Nanobody variants against a Nitrososphaerota ribosomal protein

The target is the ribosomal protein eL8/eL30/eS12/Gadd45 domain-containing protein from Nitrososphaerota.

Target sequence: MAKLLEKTLKDAIKENNHVIGTKQVMSSIKSSKLVIISKSIPSSTIQQIEDNTKKENIPLLHFEGTSIMLGKLCGLQFRVSTISLKSLSNTNIQAILKESETK

Starting nanobody, numbered sequentially along the chain: QVQLQESGGGLVQPGGSLRLSCAASGFGSLSFLISWVRQAPGEGREWVSDIRLASGTTYYADSVKGRFTIARDNVKNTLYLLMDSLKSDDTAVYYCARARVSIGGGYEYHYWGQGTQVTVSS

Structure prediction before any mutation:
């Protein structure tokens, strides 16, 4: 059910329109169009990301899987706990958020 | 279909306390949040606080910070707004609402309760 998110992540990585890592994402938050986090990160880290994205009015997507699963979704050989996408249309962001809200 | 029902409003004196409840049929995806929003007579709606379903992180408007607290009971699907040190300026109808963060940082509200009246009268 994450087909649009997967395609978007893989395209962003291929085009180098992304930032991986919690510190790196937070330091560049103003340039982010969408921040995605996995379930595997500590609550205090989630809070920091929520605070920063709220302050800068950046949408935040809570990916419903582990950092291993998010890494696989990105097509990467390592875990991804936090990733931001830097170039993404509002229409695509809306579609991704709606896809993730299906329960 | 999400249904939200507020309760616990009433008349209190300044300095008093109330506990509002928001009973939900369910909260849904972890990407949603639940807000408390209030509307004073003749005024627009004012965001009061919210809770992020993924982390339990709470945020408060400056006007209520330190006085209001959200608590959550996941077993009962109920949120509480614990209101202390109430002032006349807190007089309003209080709503709970389910939302998500929209593009540009505002909130997109999908479901609203019917509201509960809080009156702080000296």
């Amino acid at each position: 059910m994450a087909k649009l998110l997967e395609k978007t992540l893989k395209d962003a990585i291929k085009e180098n329109n992304h930032v991986i890592g919690t510190k790196q994402v937070m330091s560049s938050i103003k340039s982010s169009k969408l921040v995605i986090i996995s379930k595997s990160i500590p609550s205090s880290t989630i809070q920091q990301i929520e605070d920063n994205t709220k302050k800068e009015n950046i949408p935040l997507l809570h990916f419903e899987g582990t950092s291993i699963m998010l890494g696989k979704l990105c097509g990467l050989q390592f875990r991804v706990s936090t990733i931001s996408l830097k170039s993404l249309s509002n229409t695509n962001i809306q579609a991704i958020l709606k896809e993730s809200e299906t329960k | 279909q999400v249904q939200l029902q507020e309760s616990g409003g009433g008349l209190v004196q300044p300095g008093g306390s109330l506990r509002l409840s928001c009973a939900a049929s369910g909260f849904g995806s972890l990407s949603f949040l639940i807000s408390w929003v209030r509307q004073a007579p003749g005024e627009g709606r004012e965001w009061v606080s919210d809770i992020r379903l993924a982390s339990g992180t709470t945020y408060y408007a400056d006007s209520v910070k330190g006085r209001f607290t959200i608590a959550r009971d996941n077993v009962k699907n109920t949120l509480y707004l614990l209101m202390d040190s109430l002032k006349s300026d807190d007089t309003a109808v209080y709503y709970c609402a389910r939302a998500r963060v929209s593009i540009g940082g505002g909130y997109e509200y999908h479901y609203w309760g019917q509201g509960t009246q809080v009156t702080v009268s000296s």

All structures and effects here are computed rather than measured, and each outcome comes from comparing predicted interfaces.

The first design, A54N+Y59W+R100Y, is predicted to weaken binding relative to its parent, the starting nanobody. In the parent, Ala54 of CDR2 rests against target His62, binder Tyr59 hydrogen-bonds to target Asp51 and leans on Lys54, and Arg100 of CDR3 forms a salt bridge with target Glu101. The variant cannot be placed reliably. Losing the hydroxyl at 59 or the charge at 100 could be responsible.

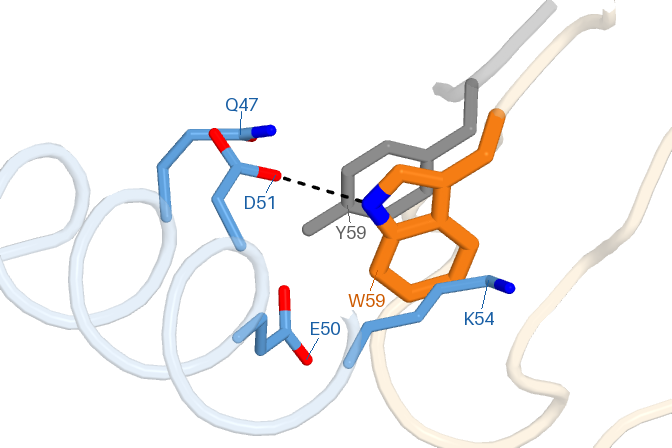
Y59W near target Glu50, Asp51 and Lys54, with the old side chain gray, the new one orange and target residues blue. Each close-up shows one of several predicted models, with close polar atoms joined by dashes; the description keeps to bonds found in a majority of the models.

L30Y leaves predicted affinity about level, and the parent stays. Leu30 in CDR1 only grazes target Lys39, His62 and Glu64, whereas tyrosine settles against Lys39 and His62. The closer contact brings no evident benefit.

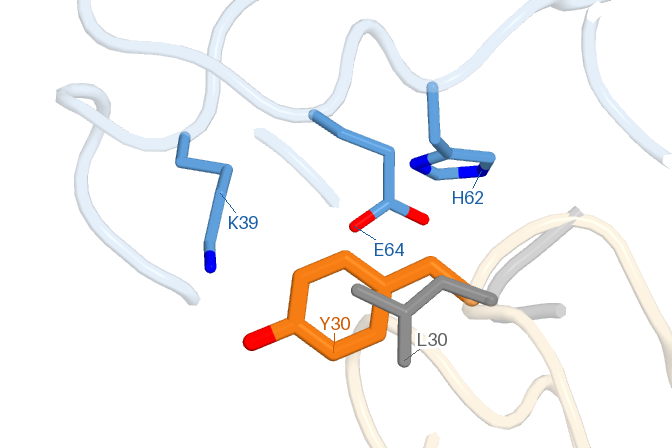
L30Y beside target Lys39, His62 and Glu64.

With F32L+R100G+I103V, predicted affinity falls. The parent's Phe32 and Arg100 both meet target Glu101, and its Ile103 lies against Asn90, Ile93 and Gln94 in the same helical stretch of the target. No dependable binding mode emerges. Glycine cannot make the salt bridge and may loosen CDR3, though its effect is not isolated.

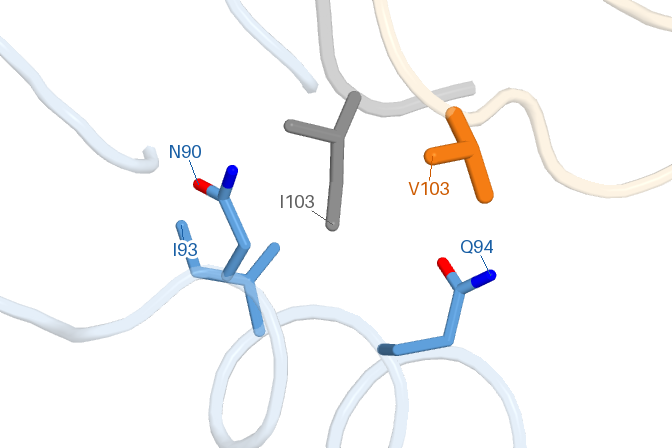
I103V, laid onto the parent's pose, with target Asn90, Ile93 and Gln94.

R52K+T57V gives a predicted loss. Both CDR2 residues of the parent address target Glu50: Arg52 lies against it, and Thr57 hydrogen-bonds to it while touching target Gln47. The variant's placement is uncertain. Valine keeps threonine's shape without its hydroxyl, and lysine keeps arginine's charge without its flat guanidinium group, so either could suit this polar helix less well.

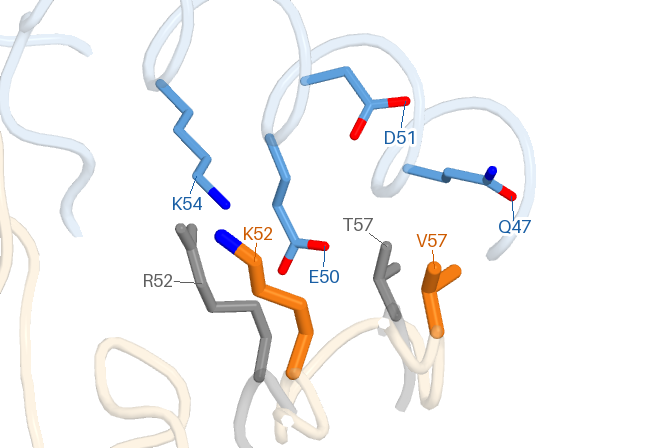
R52K+T57V facing target Gln47, Glu50, Asp51 and Lys54.

S55A+I103A is predicted to strengthen binding and becomes the parent. Binder Ala55 keeps serine's contact with target Ile46 but gives up its hydrogen bond to Glu50. Binder Ala103 still meets target Asn90, Ile93 and Gln94, and binder Leu30 now rests on target His62. A methyl group may suit the nonpolar Ile46 better than a hydroxyl, which must shed water to bind, but the gain belongs to the pair.

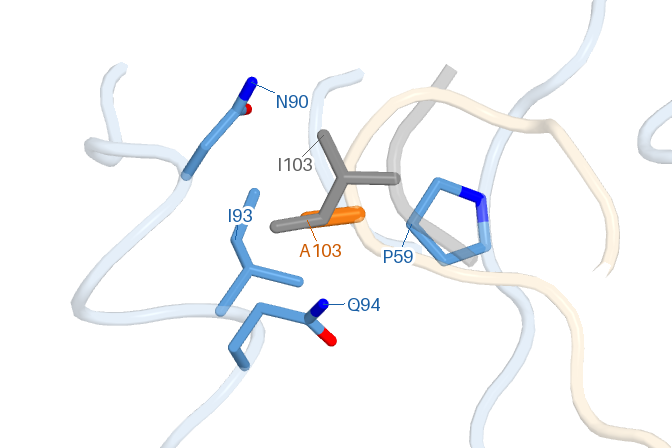
I103A among target Pro59, Asn90, Ile93 and Gln94.

Predicted affinity falls sharply with R100L. The parent's arginine lies along target Leu97 and pairs its charge with Glu101; with leucine, the complex is no longer modelled with confidence. Since leucine offers nonpolar surface but no charge, this lone substitution suggests that the salt bridge is an anchor.

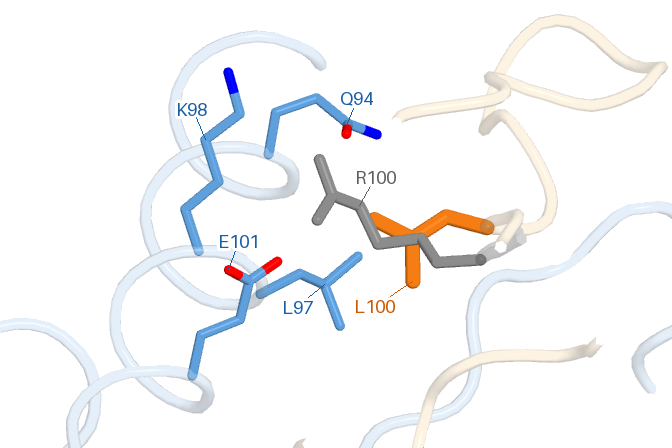
R100L near target Leu97, Lys98 and Glu101.

S31R+F32Y+A55D brings a large predicted loss. In the parent, Ser31 hydrogen-bonds to the backbone of target His62, Phe32 meets target Glu101, and Ala55 meets target Ile46. The new contacts cannot be read reliably. Arginine may crowd the serine's site, while aspartate would bring negative charge close to the target's nonpolar Ile46 and acidic Glu50.

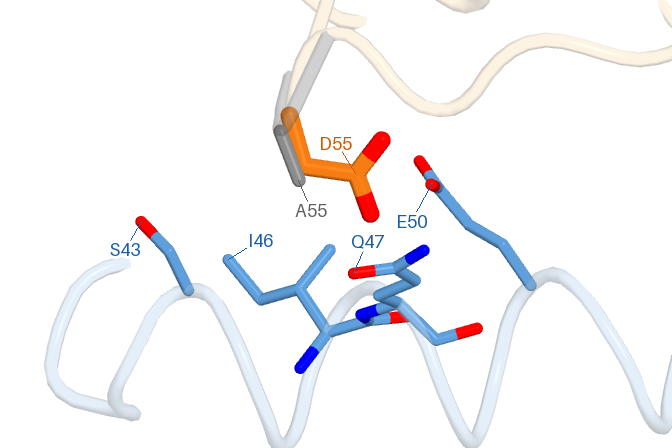
A55D, laid onto the parent's pose, with target Ser43, Ile46, Gln47 and Glu50.

Predicted affinity rises with I34M+S102T+A103V, and all three substitutions are carried forward. Binder residue 34 has no steady target contact before or after. Thr102 keeps serine's light contact with target Pro59 and Gln94 and also brushes Leu97. Binder Val103 meets the same helical residues as alanine did. Slightly fuller CDR3 side chains may fit better, or Met34 may act within the nanobody; the contacts do not settle which.

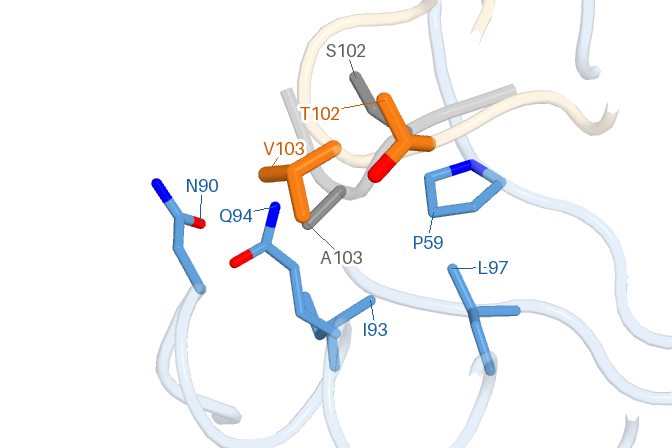
S102T+A103V with target Pro59, Asn90, Ile93, Gln94 and Leu97.

A54L is predicted to weaken binding. Leucine keeps alanine's contact with target His62 and reaches Ile46 as well, but a backbone hydrogen bond between binder Leu30 and target Glu64 disappears. Extra bulk in CDR2 seems to buy local contact at the expense of how CDR1 sits.

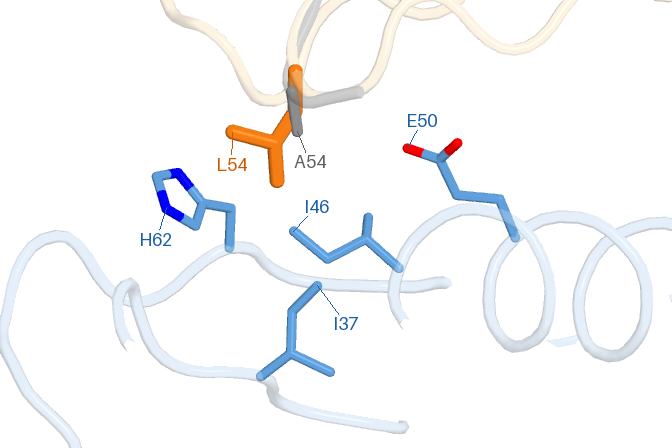
A54L among target Ile37, Ile46, Glu50 and His62.

For S31R+T102Q, predicted affinity falls steeply. The parent's Ser31 bonds to the target backbone at His62, whereas its Thr102 only skims the surface. The variant finds no trustworthy placement. S31R is shared with an earlier large loss, which casts suspicion on it, although neither design tests it alone.

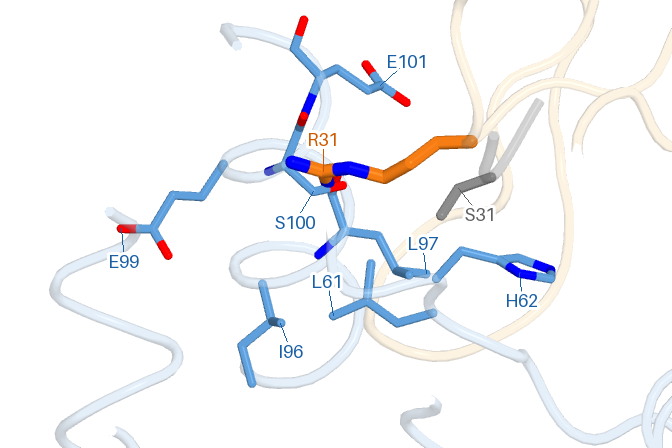
S31R, laid onto the parent's pose, near target Leu61, His62, Leu97 and Ser100.

R100S+G105I is predicted to weaken binding greatly. Binder Arg100 touches target Leu97 and bridges to Glu101, despite the like charge of nearby Lys98, and binder Gly105 just reaches target Asn57. The variant's geometry is unresolved. Removing the salt bridge is a likely cause, as with R100L, and isoleucine may also strain the loop.

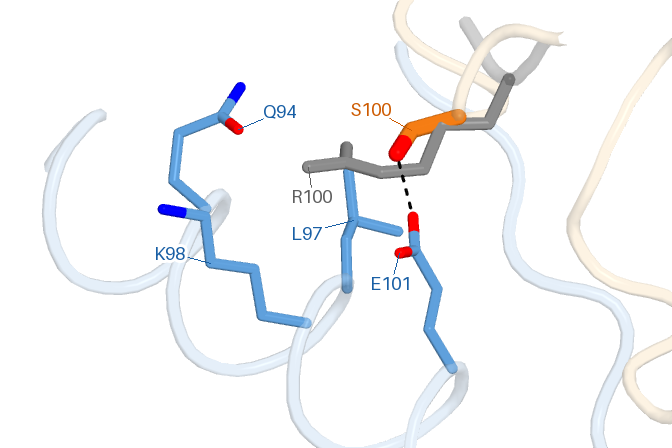
R100S near target Leu97, Lys98 and Glu101.

V101P yields a large predicted gain and becomes the parent. Binder Val101 makes only glancing contact with target Pro59 and Leu97, whereas proline sits firmly against Leu97. Elsewhere, binder Arg52 no longer lies close to the like charge of target Lys54. Proline restricts the backbone, so it may hold CDR3 in a shape that fits the helix as well as supplying nonpolar contact.

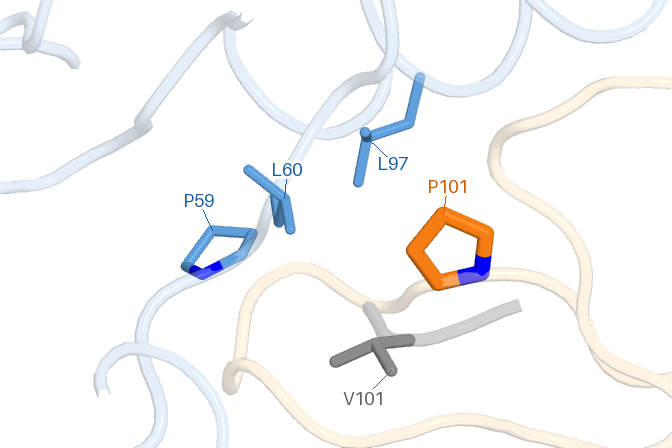
V101P beside target Pro59, Leu60 and Leu97.

A large predicted loss follows from A54L+A55S+V103I. The parent sets Ala54 against target His62, Ala55 against target Ser43 and Ile46, and Val103 against target Asn90, Ile93 and Gln94. All three side chains grow, and no reliable complex results. Leu54 was already unfavorable alone, while the shares of Ser55 and Ile103 are unknown.

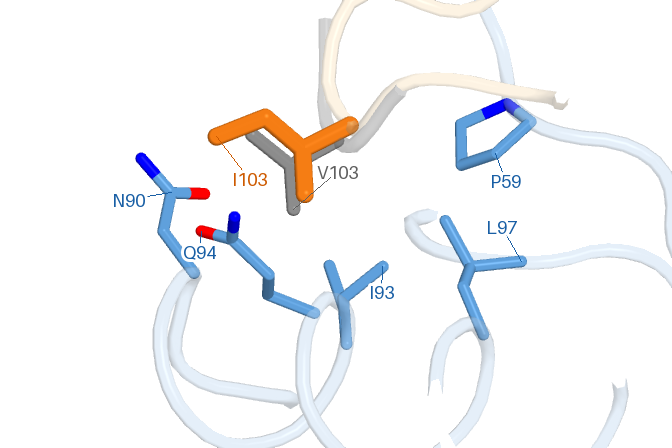
V103I with target Pro59, Asn90, Ile93, Gln94 and Leu97.

S31W+A55W+G104S is predicted to weaken binding severely. Binder Trp31 trades serine's bond to target His62 for contact with Leu61 and Leu97 and a hydrogen bond to Ser100. Binder Trp55 spreads from target Ile46 across Ile37, Ser38, Lys39 and His62 and bonds to the Phe63 backbone, while binder Ser104 stays peripheral.

The nanobody shifts. Its Ser29 gains a hydrogen bond to target Ser100, and its Arg52 a salt bridge to target Glu50 and a hydrogen bond to His62, but its Leu30 loses hold of target Lys39, His62 and Glu64. The large rings apparently displace a better arrangement, and the new contacts do not compensate.

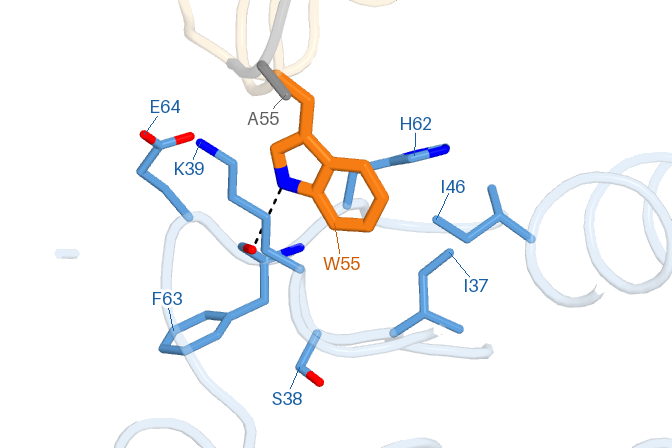
A55W, with the parent laid onto the new pose, near target Ile37, Lys39, Ile46, His62 and Phe63.

With T102W+G105L, predicted affinity falls a long way. In the parent, Thr102 lightly touches target Pro59 and Leu97, and Gly105 skirts the target loop from Asn57 to Pro59. The variant cannot be positioned with confidence, which suggests that light contact need not mean spare room.

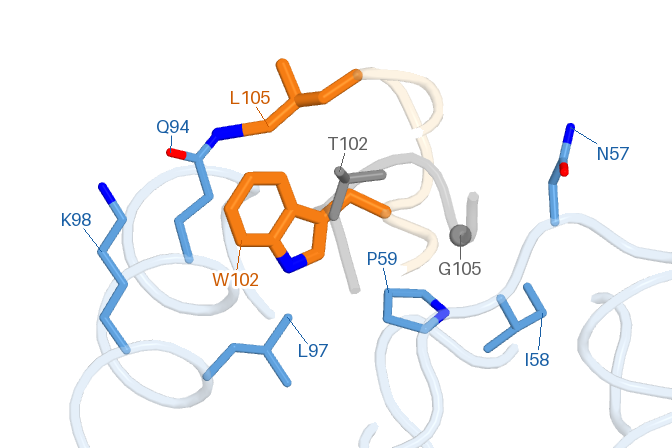
T102W+G105L near target Asn57, Ile58, Pro59 and Leu97.

G104M makes little difference to predicted binding and is not kept. Glycine brushes target Asn57, and methionine adds only a faint contact with Asn90. This edge of CDR3 appears to tolerate a long side chain without making use of it.

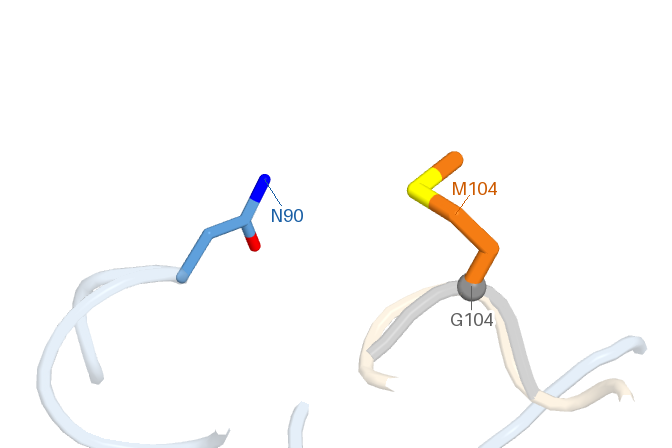
G104M beside target Asn90.

S29T+L30R+F32V produces a large predicted loss. Binder residue 29 remains marginal, and Arg30 preserves leucine's contacts with target Lys39, His62 and Glu64, including the backbone hydrogen bond. Binder Val32, however, loses the contact that phenylalanine made with target Glu101. The missing ring is a plausible cause, though a positive charge beside target Lys39 could also contribute.

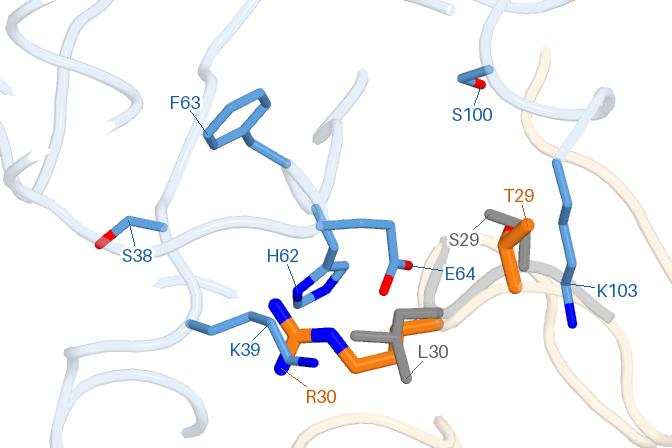
S29T+L30R with target Lys39, His62, Glu64, Ser100 and Lys103.

The best design is the parent established by V101P. It differs from the start by I34M+S55A+V101P+S102T+I103V, has a confidently modelled interface and is predicted to bind far more strongly.

Its sequence is: QVQLQESGGGLVQPGGSLRLSCAASGFGSLSFLMSWVRQAPGEGREWVSDIRLAAGTTYYADSVKGRFTIARDNVKNTLYLLMDSLKSDDTAVYYCARARPTVGGGYEYHYWGQGTQVTVSS

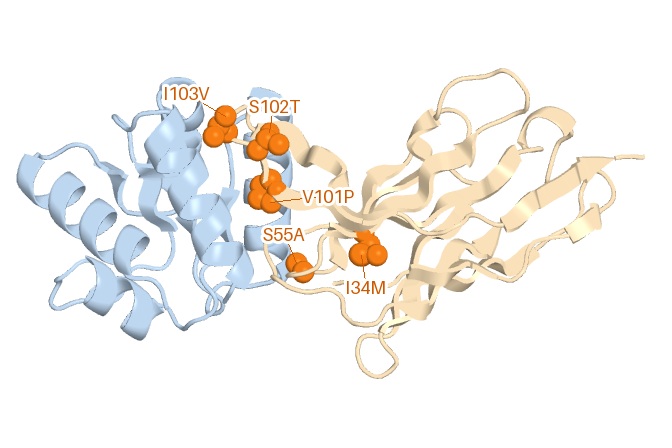
The final complex, with the target pale blue, the binder pale orange and side chains that differ from the start as orange spheres.

Along the target helix from Asn90 to Glu101, the predictions favor a binder with Arg100 for the salt bridge, Pro101 against target Leu97, and a compact nonpolar residue such as valine at 103. Single substitutions support the first two. The binder's Phe32 ring beside target Glu101 also looks worth keeping, on evidence from combined substitutions only.

Around target His62 and Ile46, they favor small binder residues, namely Ser31 for its hydrogen bond to the target backbone and alanines at 54 and 55, with Leu30 keeping its backbone bond to target Glu64. The hydroxyls of binder Thr57 and Tyr59 suit target Glu50 and Asp51, with binder Arg52 alongside, although none is varied alone. The predictions argue against removing the binder's charge at 100 or enlarging residue 54 and, less directly, against bulky side chains at 31, 55, 102 and 105, even where these add contacts.